Minibinder design against a low molecular weight protein arginine phosphatase

The starting design was a 63-residue minibinder that laid its β-strands against a mostly helical patch of the target, a low molecular weight protein arginine phosphatase from unclassified Bacillota. All structures were modelled, so every effect on binding described here is a prediction rather than a measurement.

Target sequence: MLAYRILLVCTGNTCRSPMAGAILRDLLAQRAGERAGEFVVETAGIDAKPNGQAHADAIAVMREQGLDLSGHVTRRLDPEMVAQADLILTMSRAHKQAVLSMHPRAAEKTFTLLEYAHNDLENDIKDPFGKGREVYRTTAAELRRALAAVVEKLLSDPFSS

Starting binder sequence: QLELTLLYEGEDLTVWAFEDDGKEYYLVEEEKDGEYYYKYVDENDNVVEYLTEEDVEEYFIPQ

Computed backbone of the complex, before any changes:
Amino acid sequence: MLAYRILLVCTGNTCRSPMAGAILRDLLAQRAGERAGEFVVETAGIDAKPNGQAHADAIAVMREQGLDLSGHVTRRLDPEMVAQADLILTMSRAHKQAVLSMHPRAAEKTFTLLEYAHNDLENDIKDPFGKGREVYRTTAAELRRALAAVVEKLLSDPFSS
Amino acid sequence: QLELTLLYEGEDLTVWAFEDDGKEYYLVEEEKDGEYYYKYVDENDNVVEYLTEEDVEEYFIPQ
Repeated sequence: MLAYRILLVCTGNTCRSPMAGAILRDLLAQRAGERAGEFVVETAGIDAKPNGQAHADAIAVMREQGLDLSGHVTRRLDPEMVAQADLILTMSRAHKQAVLSMHPRAAEKTFTLLEYAHNDLENDIKDPFGKGREVYRTTAAELRRALAAVVEKLLSDPFSS
Repeated sequence: QLELTLLYEGEDLTVWAFEDDGKEYYLVEEEKDGEYYYKYVDENDNVVEYLTEEDVEEYFIPQ
């Protein structure tokens, strides 16, 4: 395996998964050292309109953290993305069920973000869409906390060559 | 009858693997509003067949 591929999934690939992707890449760049090249971070949406942009509030909130999400291009989740992923992290339990209903072969590599990060089987990363920029900031902070735990978990695994 | 291997068991969704004629498939059980729905898919996520509960009992060894 040349790189460990992490796929982050929400509904539209405009809000939660693009912010999660930017944050995860940032955390890996900060913490993985020489191992940063071992990871590839991708994002998709179960019902995404392809070739769209991230939501303006997601872009703005990421920019406040020095991260540029303006180049994000939305993608609809497809079987090839699922096959190539080593780990699939969904923003919600409903996303996890939808992924596994359509792509049941991914059953052993698909988790909600909160499940994987914290063993939290009861909560989701809530959808900030339509709720104002402050809700996007709150969501980004929640994502960063969970993804920091994900990075700690990934770096404790000696899977790289 | 074919043998099922459990891959995932959630509240409203259960997934098994099975093999038929050297090819791998996945049986999916979904619960909606107290009703159970079945299908199986091939390795490329194409739905091969939607099944009734009676079909499942006929096709697979009881677990």

Binder residues Tyr8 (strand 1) and Leu13 (strand 2) shared target Leu100, with Tyr8 also reaching target Lys96 and Leu13 lying against target Gln97 and Ser101. Val15, Tyr26, Val28 and Val41 of the binder gathered around target Pro104. Hydrogen bonds tied binder Glu30 and Lys39 to target Ser101, and binder loop residues Glu43 and Asp45 to target Arg105 and His103, respectively. This design was the first baseline, meaning the best design so far, from which each variant was made and against which it was judged. Below, residues are the binder's unless marked as the target's.

Variant 1. Leu13Val + Tyr26Arg + Glu30Phe. Leu13 had rested on target Gln97, Leu100 and Ser101, while in strand 3 Tyr26 lay against target Pro104 and Arg105, and Glu30 hydrogen-bonded to target Ser101. The modelled interaction got much weaker, and the binder could not be placed reliably. A shorter residue at 13, a positive charge near the target's arginine and a lost hydrogen bond were all plausible causes.

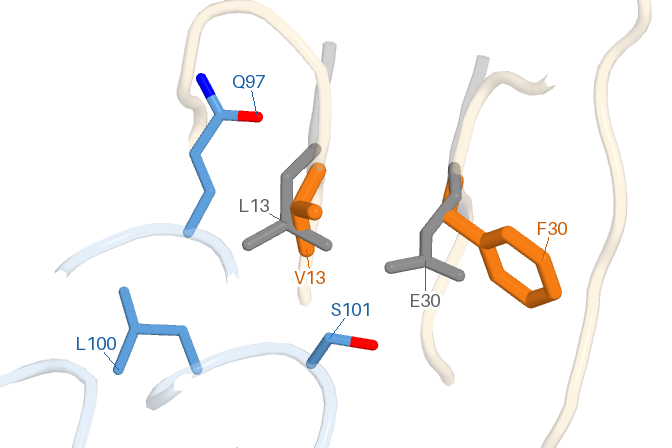
Leu13Val and Glu30Phe, overlaid on the earlier pose near target Gln97, Leu100 and Ser101, with old side chains gray, new ones orange and target residues blue. Only one of the repeated predictions is pictured each time, with dashes for its possible hydrogen bonds; the description keeps to bonds found in a majority of the models.

Variant 2. Leu13Phe. This change alone replaced the leucine that met target Gln97, Leu100 and Ser101. It was expected to hurt badly, and left no dependable pose. Phenylalanine is also hydrophobic, so its larger, rigid ring probably suited the helix surface less well than leucine's shape.

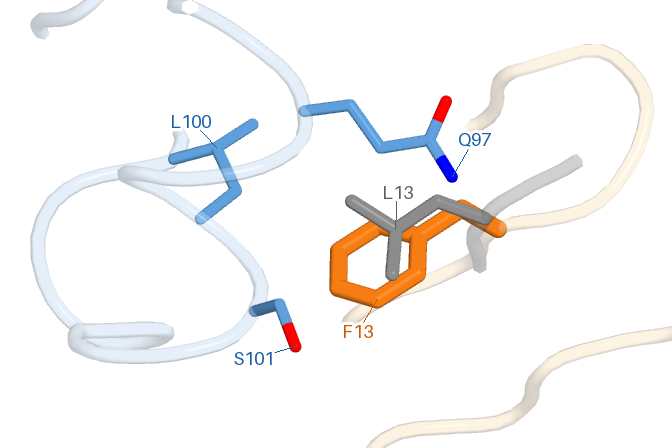
Leu13Phe beside target Gln97, Leu100 and Ser101.

Variant 3. Leu13Thr + Lys39Leu. The same leucine was changed along with Lys39, which reached from strand 4 to hydrogen-bond with the backbone of target Ser101. Predicted binding fell sharply, and the binder's position became uncertain. Threonine offers less nonpolar surface and a leucine side chain cannot donate a hydrogen bond, so either change could have been responsible.

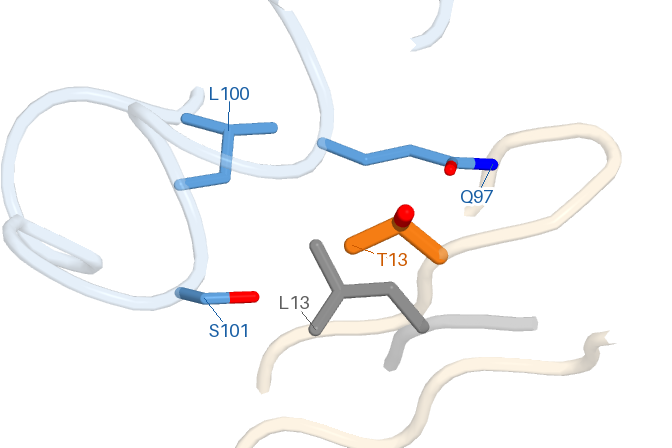
Leu13Thr with target Gln97, Leu100 and Ser101.

Variant 4. Asp12Asn + Glu30Tyr. Asp12, in a loop, only grazed target Gln97, and Glu30 held a hydrogen bond to target Ser101. The pair was expected to hurt. Asn12 remained just as peripheral, Tyr30 found no stable partner, and Lys39 lost its bond to the target Ser101 backbone. Loss of the polar anchoring at that serine seemed the likeliest reason.

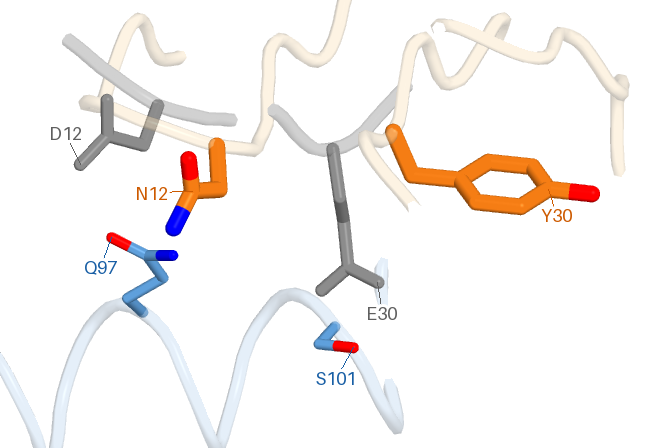
Asp12Asn and Glu30Tyr near target Gln97 and Ser101.

Variant 5. Asp12Lys + Val15Leu. Asp12 had only brushed target Gln97, while Val15 in strand 2 sat against target Pro104. The modelled interaction got stronger, and this variant became the baseline. Lys12 still hardly reached target Gln97, and Leu15 kept the proline contact. The longer leucine may have filled the space better, or the charge reversal may have helped, but the two effects were not separated.

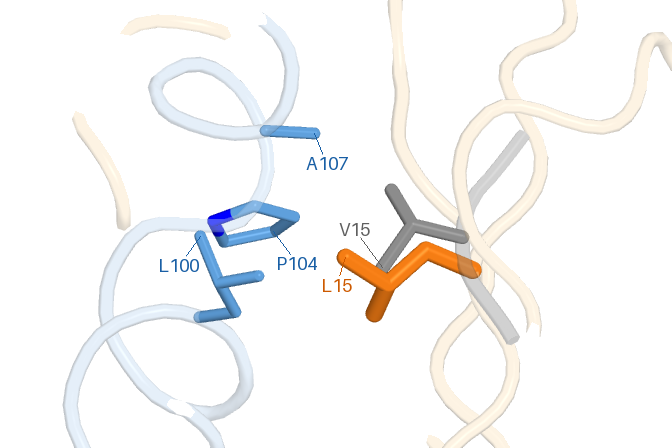
Val15Leu among target Leu100, Pro104 and Ala107.

Variant 6. Asp20Glu + Lys39Tyr. Asp20 in strand 2 had no lasting contact with the target, whereas Lys39 bonded to the backbone of target Ser101. Together the changes were expected to do considerable harm, and no trustworthy pose emerged. Position 39 was the more likely cause, since a stiff aromatic side chain might not fit where the flexible lysine had reached.

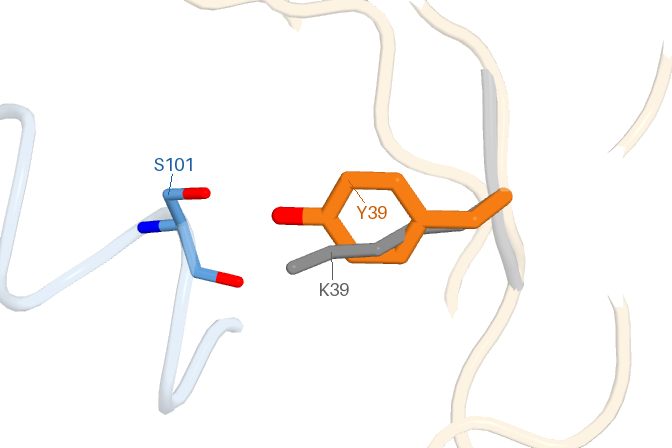
Lys39Tyr, overlaid on the earlier pose beside target Ser101.

Variant 7. Glu30Tyr + Glu49Tyr. Glu30 was hydrogen-bonded to target Ser101, and Glu49 in strand 5 made no consistent target contact. The result was a far weaker modelled interaction with no well-defined placement. As in variant 4, tyrosine seemed a poor substitute for the carboxylate at 30, although position 49 may have contributed.

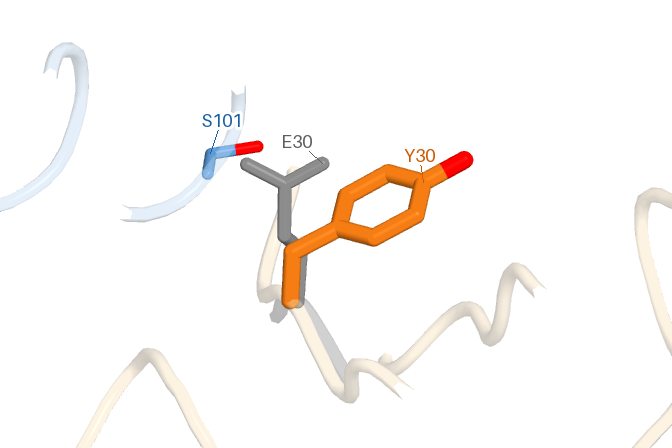
Glu30Tyr, overlaid on the earlier pose beside target Ser101.

Variant 8. Tyr26Leu. The tyrosine had covered target Pro104 and Arg105. Replacing it was expected to hurt a great deal. Leu26 still touched both residues, and new backbone hydrogen bonds joined Lys12 to target Gln97, and Glu24 and Asp42 to target Arg105. However, Asp45 lost its hydrogen bond to target His103 and the salt bridge it made to target Arg105 in the baseline. An aromatic ring may have helped position the arginine, and the new bonds apparently did not compensate.

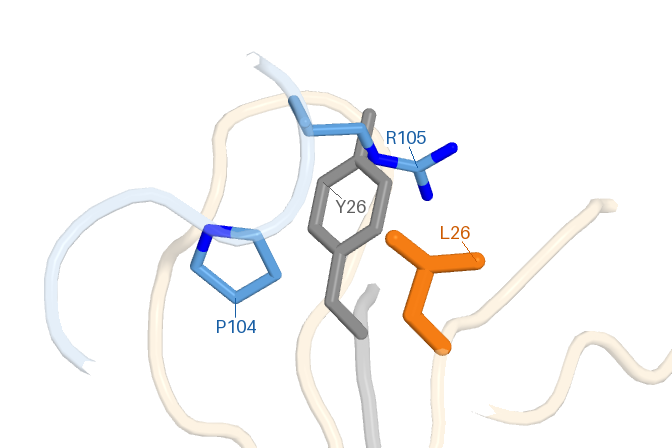
Tyr26Leu against target Pro104 and Arg105.

Variant 9. Val41Phe. Val41 in strand 4 was part of the cluster around target Pro104. With phenylalanine there, the modelled interaction got weaker. The ring reached target Met102 as well as Pro104, and Leu7 settled against target Ala107, but Lys39 lost its bond to the target Ser101 backbone. On this baseline, the added packing seemingly did not make up for that disturbance.

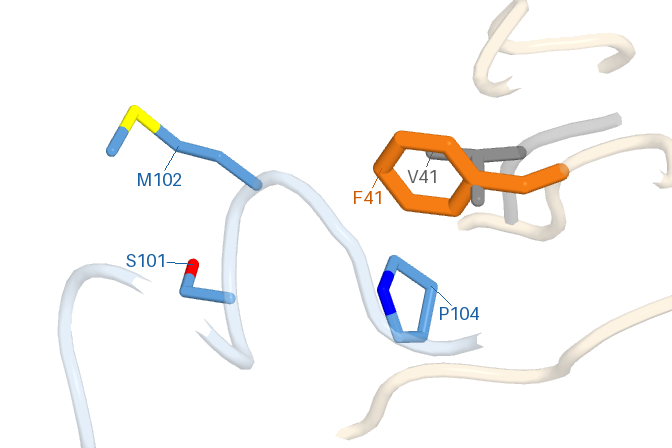
Val41Phe with target Ser101, Met102 and Pro104.

Variant 10. Tyr26Trp. A larger aromatic replaced the ring lying on target Pro104 and Arg105. The change was expected to hurt severely, and the binder had no reliable pose. The indole may have been hard to accommodate among this baseline's neighboring side chains, though there were no contacts to confirm it.

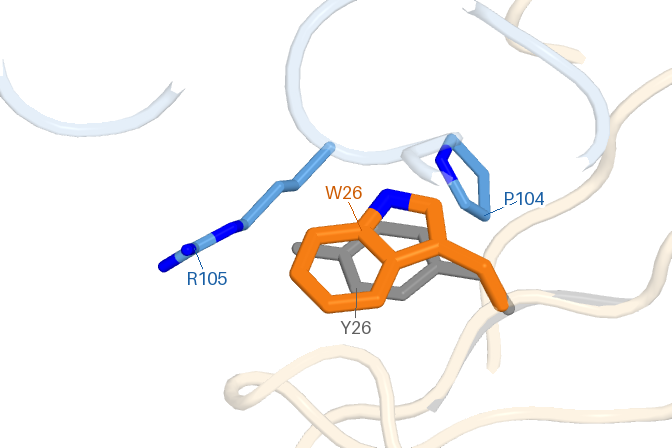
Tyr26Trp, overlaid on the earlier pose at target Pro104 and Arg105.

Variant 11. Glu43Asp. Loop residue Glu43 made a backbone hydrogen bond with target Arg105. Shortening it by one carbon made the modelled interaction much weaker and left the placement unresolved. The contacts did not explain this, since the charge was kept and a backbone bond should have remained possible. Aspartate may have favored a different loop shape.

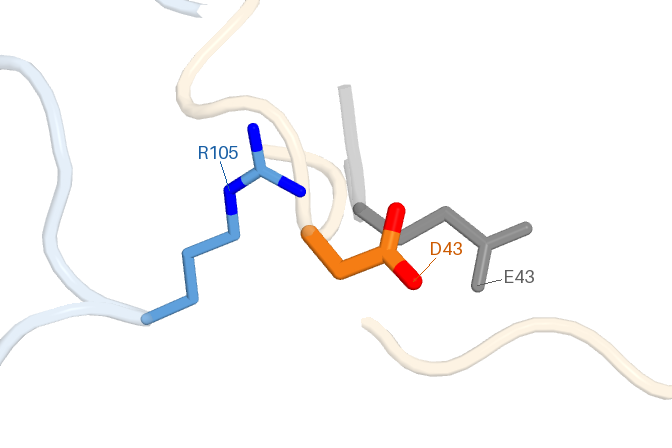
Glu43Asp, overlaid on the earlier pose next to target Arg105.

Variant 12. Lys12Asn + Leu15Ile + Glu30Gln. Lys12 skimmed target Gln97, Leu15 rested on target Pro104, and Glu30 bonded to target Ser101. Predicted binding dropped steeply, with no convincing pose. Isoleucine redistributes the bulk at 15 and glutamine is a weaker hydrogen-bond acceptor than glutamate, but no single change could be blamed.

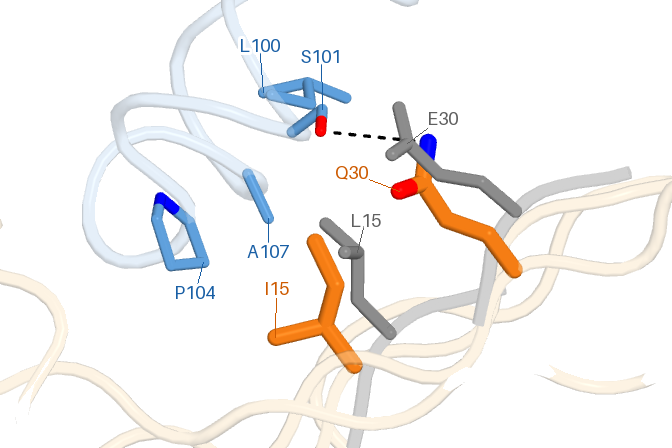
Leu15Ile and Glu30Gln near target Leu100, Ser101, Pro104 and Ala107.

Variant 13. Lys12Leu + Leu15Ala. These changes replaced the lysine at the fringe of target Gln97 and the leucine on target Pro104. They were expected to be very damaging, and the model gave no secure placement. Alanine probably left a gap beside the proline, and leucine at 12 may have been poorly suited to a loop at the interface edge.

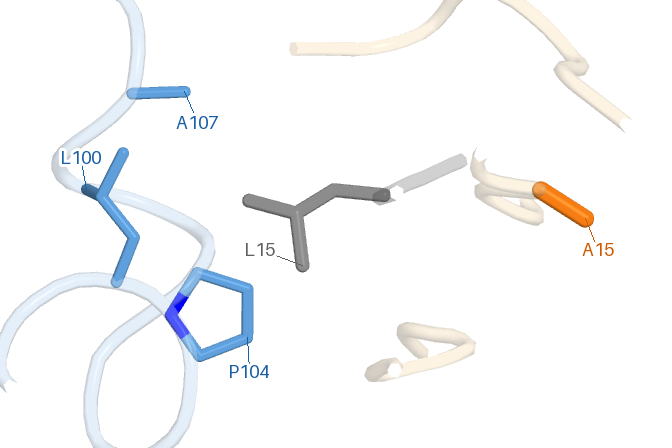
Leu15Ala, overlaid on the earlier pose by target Leu100, Pro104 and Ala107.

Variant 14. Asp45Phe. Asp45 lay against target His103, hydrogen-bonded to it, and formed a salt bridge with target Arg105. The modelled interaction became far weaker, without a credible pose. Phenylalanine can supply neither polar interaction, which supported the reading of variant 8 that this carboxylate was an important anchor.

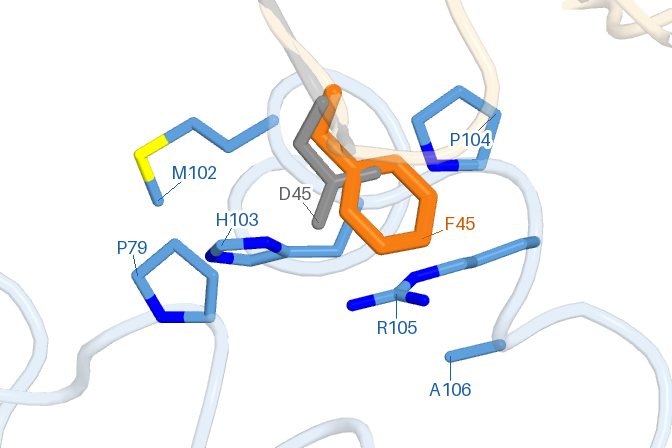
Asp45Phe, overlaid on the earlier pose near target Pro79, His103 and Arg105.

Variant 15. Leu13Thr + Val28Tyr + Glu30Leu. Leu13 had met target Gln97, Leu100 and Ser101, Val28 in strand 3 touched target Pro104, and Glu30 bonded to target Ser101. The combination was expected to hurt greatly, and the binder could not be positioned with any certainty. Reduced packing at 13, crowding at 28 and the missing hydrogen bond at 30 could each have contributed.

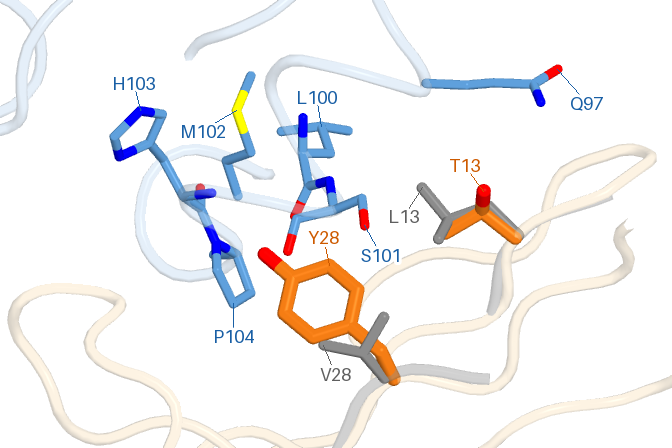
Leu13Thr and Val28Tyr, overlaid on the earlier pose along target Gln97, Leu100, Ser101 and Pro104.

Variant 16. Leu7Lys + Leu13Ile + Glu43Ala. Leu7 in strand 1 lightly touched target Pro104 and Ala107, Leu13 lay on target Gln97, Leu100 and Ser101, and Glu43 made its backbone bond with target Arg105. Again the modelled interaction weakened greatly and no firm pose remained. Positions 13 and 43 had each been sensitive alone, and lysine at 7 brought a charge toward nonpolar target residues, so the cause stayed ambiguous.

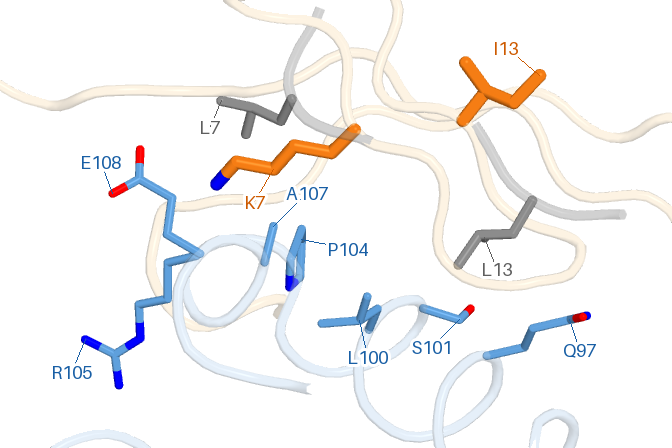
Leu13Ile and Leu7Lys, overlaid on the earlier pose near target Gln97, Leu100, Pro104 and Ala107.

Variant 17. Gly10Asp. Gly10 in strand 1 had no persistent contact with the target. The change was expected to help, and it joined Lys12 and Leu15 in the new baseline. Asp10 hydrogen-bonded to target Gln97, and Lys12 now rested against that glutamine too. A carboxylate is a good partner for a glutamine amide, and it probably secured this edge without displacing an existing contact.

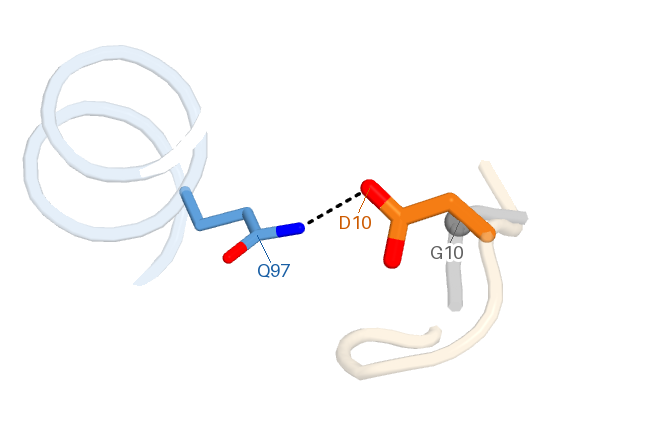
Gly10Asp beside target Gln97.

Variant 18. Leu15Val + Tyr26Trp + Val41Phe. All three old residues touched target Pro104, with Leu15 by now also meeting target Leu100, and Tyr26 meeting target Arg105. The modelled interaction got stronger, and all three changes were kept. Val15 stayed on target Pro104, Trp26 covered target Pro104 and Arg105, and Phe41 spanned target Met102 and Pro104. Leu7 gained packing against target Ala107 and Glu108, and Asp10 against target Gln97, while Lys39 lost its hydrogen bonds to target Ser101. Tyr26Trp and Val41Phe had each been predicted to hurt alone. The smaller valine may have made room for the larger rings, but the rings may also have depended on each other or on Asp10.

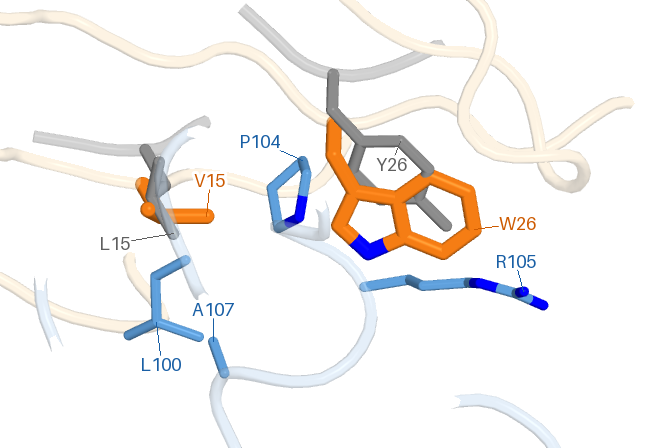
Leu15Val and Tyr26Trp around target Leu100, Pro104, Arg105 and Ala107.

Variant 18 was the best design overall, with a confidently modelled interface and a predicted interaction far stronger than the starting design's. Because position 15 had returned to valine, its net changes were Gly10Asp + Asp12Lys + Tyr26Trp + Val41Phe.

Final binder sequence: QLELTLLYEDEKLTVWAFEDDGKEYWLVEEEKDGEYYYKYFDENDNVVEYLTEEDVEEYFIPQ

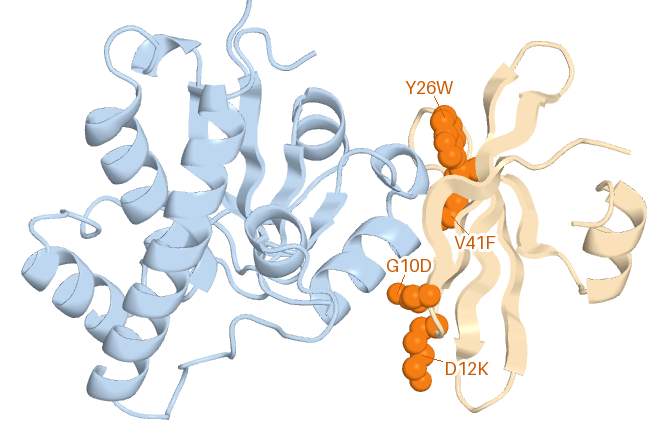
The final complex, with the target pale blue, the binder pale orange and side chains that differ from the start as orange spheres.

The predictions favored a close-fitting nonpolar cluster around target Pro104, built from Val15, Trp26, Val28 and Phe41, with Leu7 alongside on target Ala107 and Glu108. These side chains were best chosen as a set, because the large rings were favored only in combination, alongside Val15 and Asp10. Target Leu100 was covered by Tyr8, which was never varied, and by Leu13, where every variant carrying a replacement fared much worse.

Around that core, the predictions favored acidic residues: Asp10 for target Gln97, Glu30 for target Ser101, and Asp45 for target His103 and Arg105, with Glu43 kept in the neighboring loop. Glu30 was never changed alone, so its evidence was less direct, and the bonds from Lys39 were dispensable in the final combination. The models argued against swapping these acids for hydrophobic residues, shortening Glu43, giving up the aromatic ring at 26, or enlarging a core side chain without regard to its neighbors.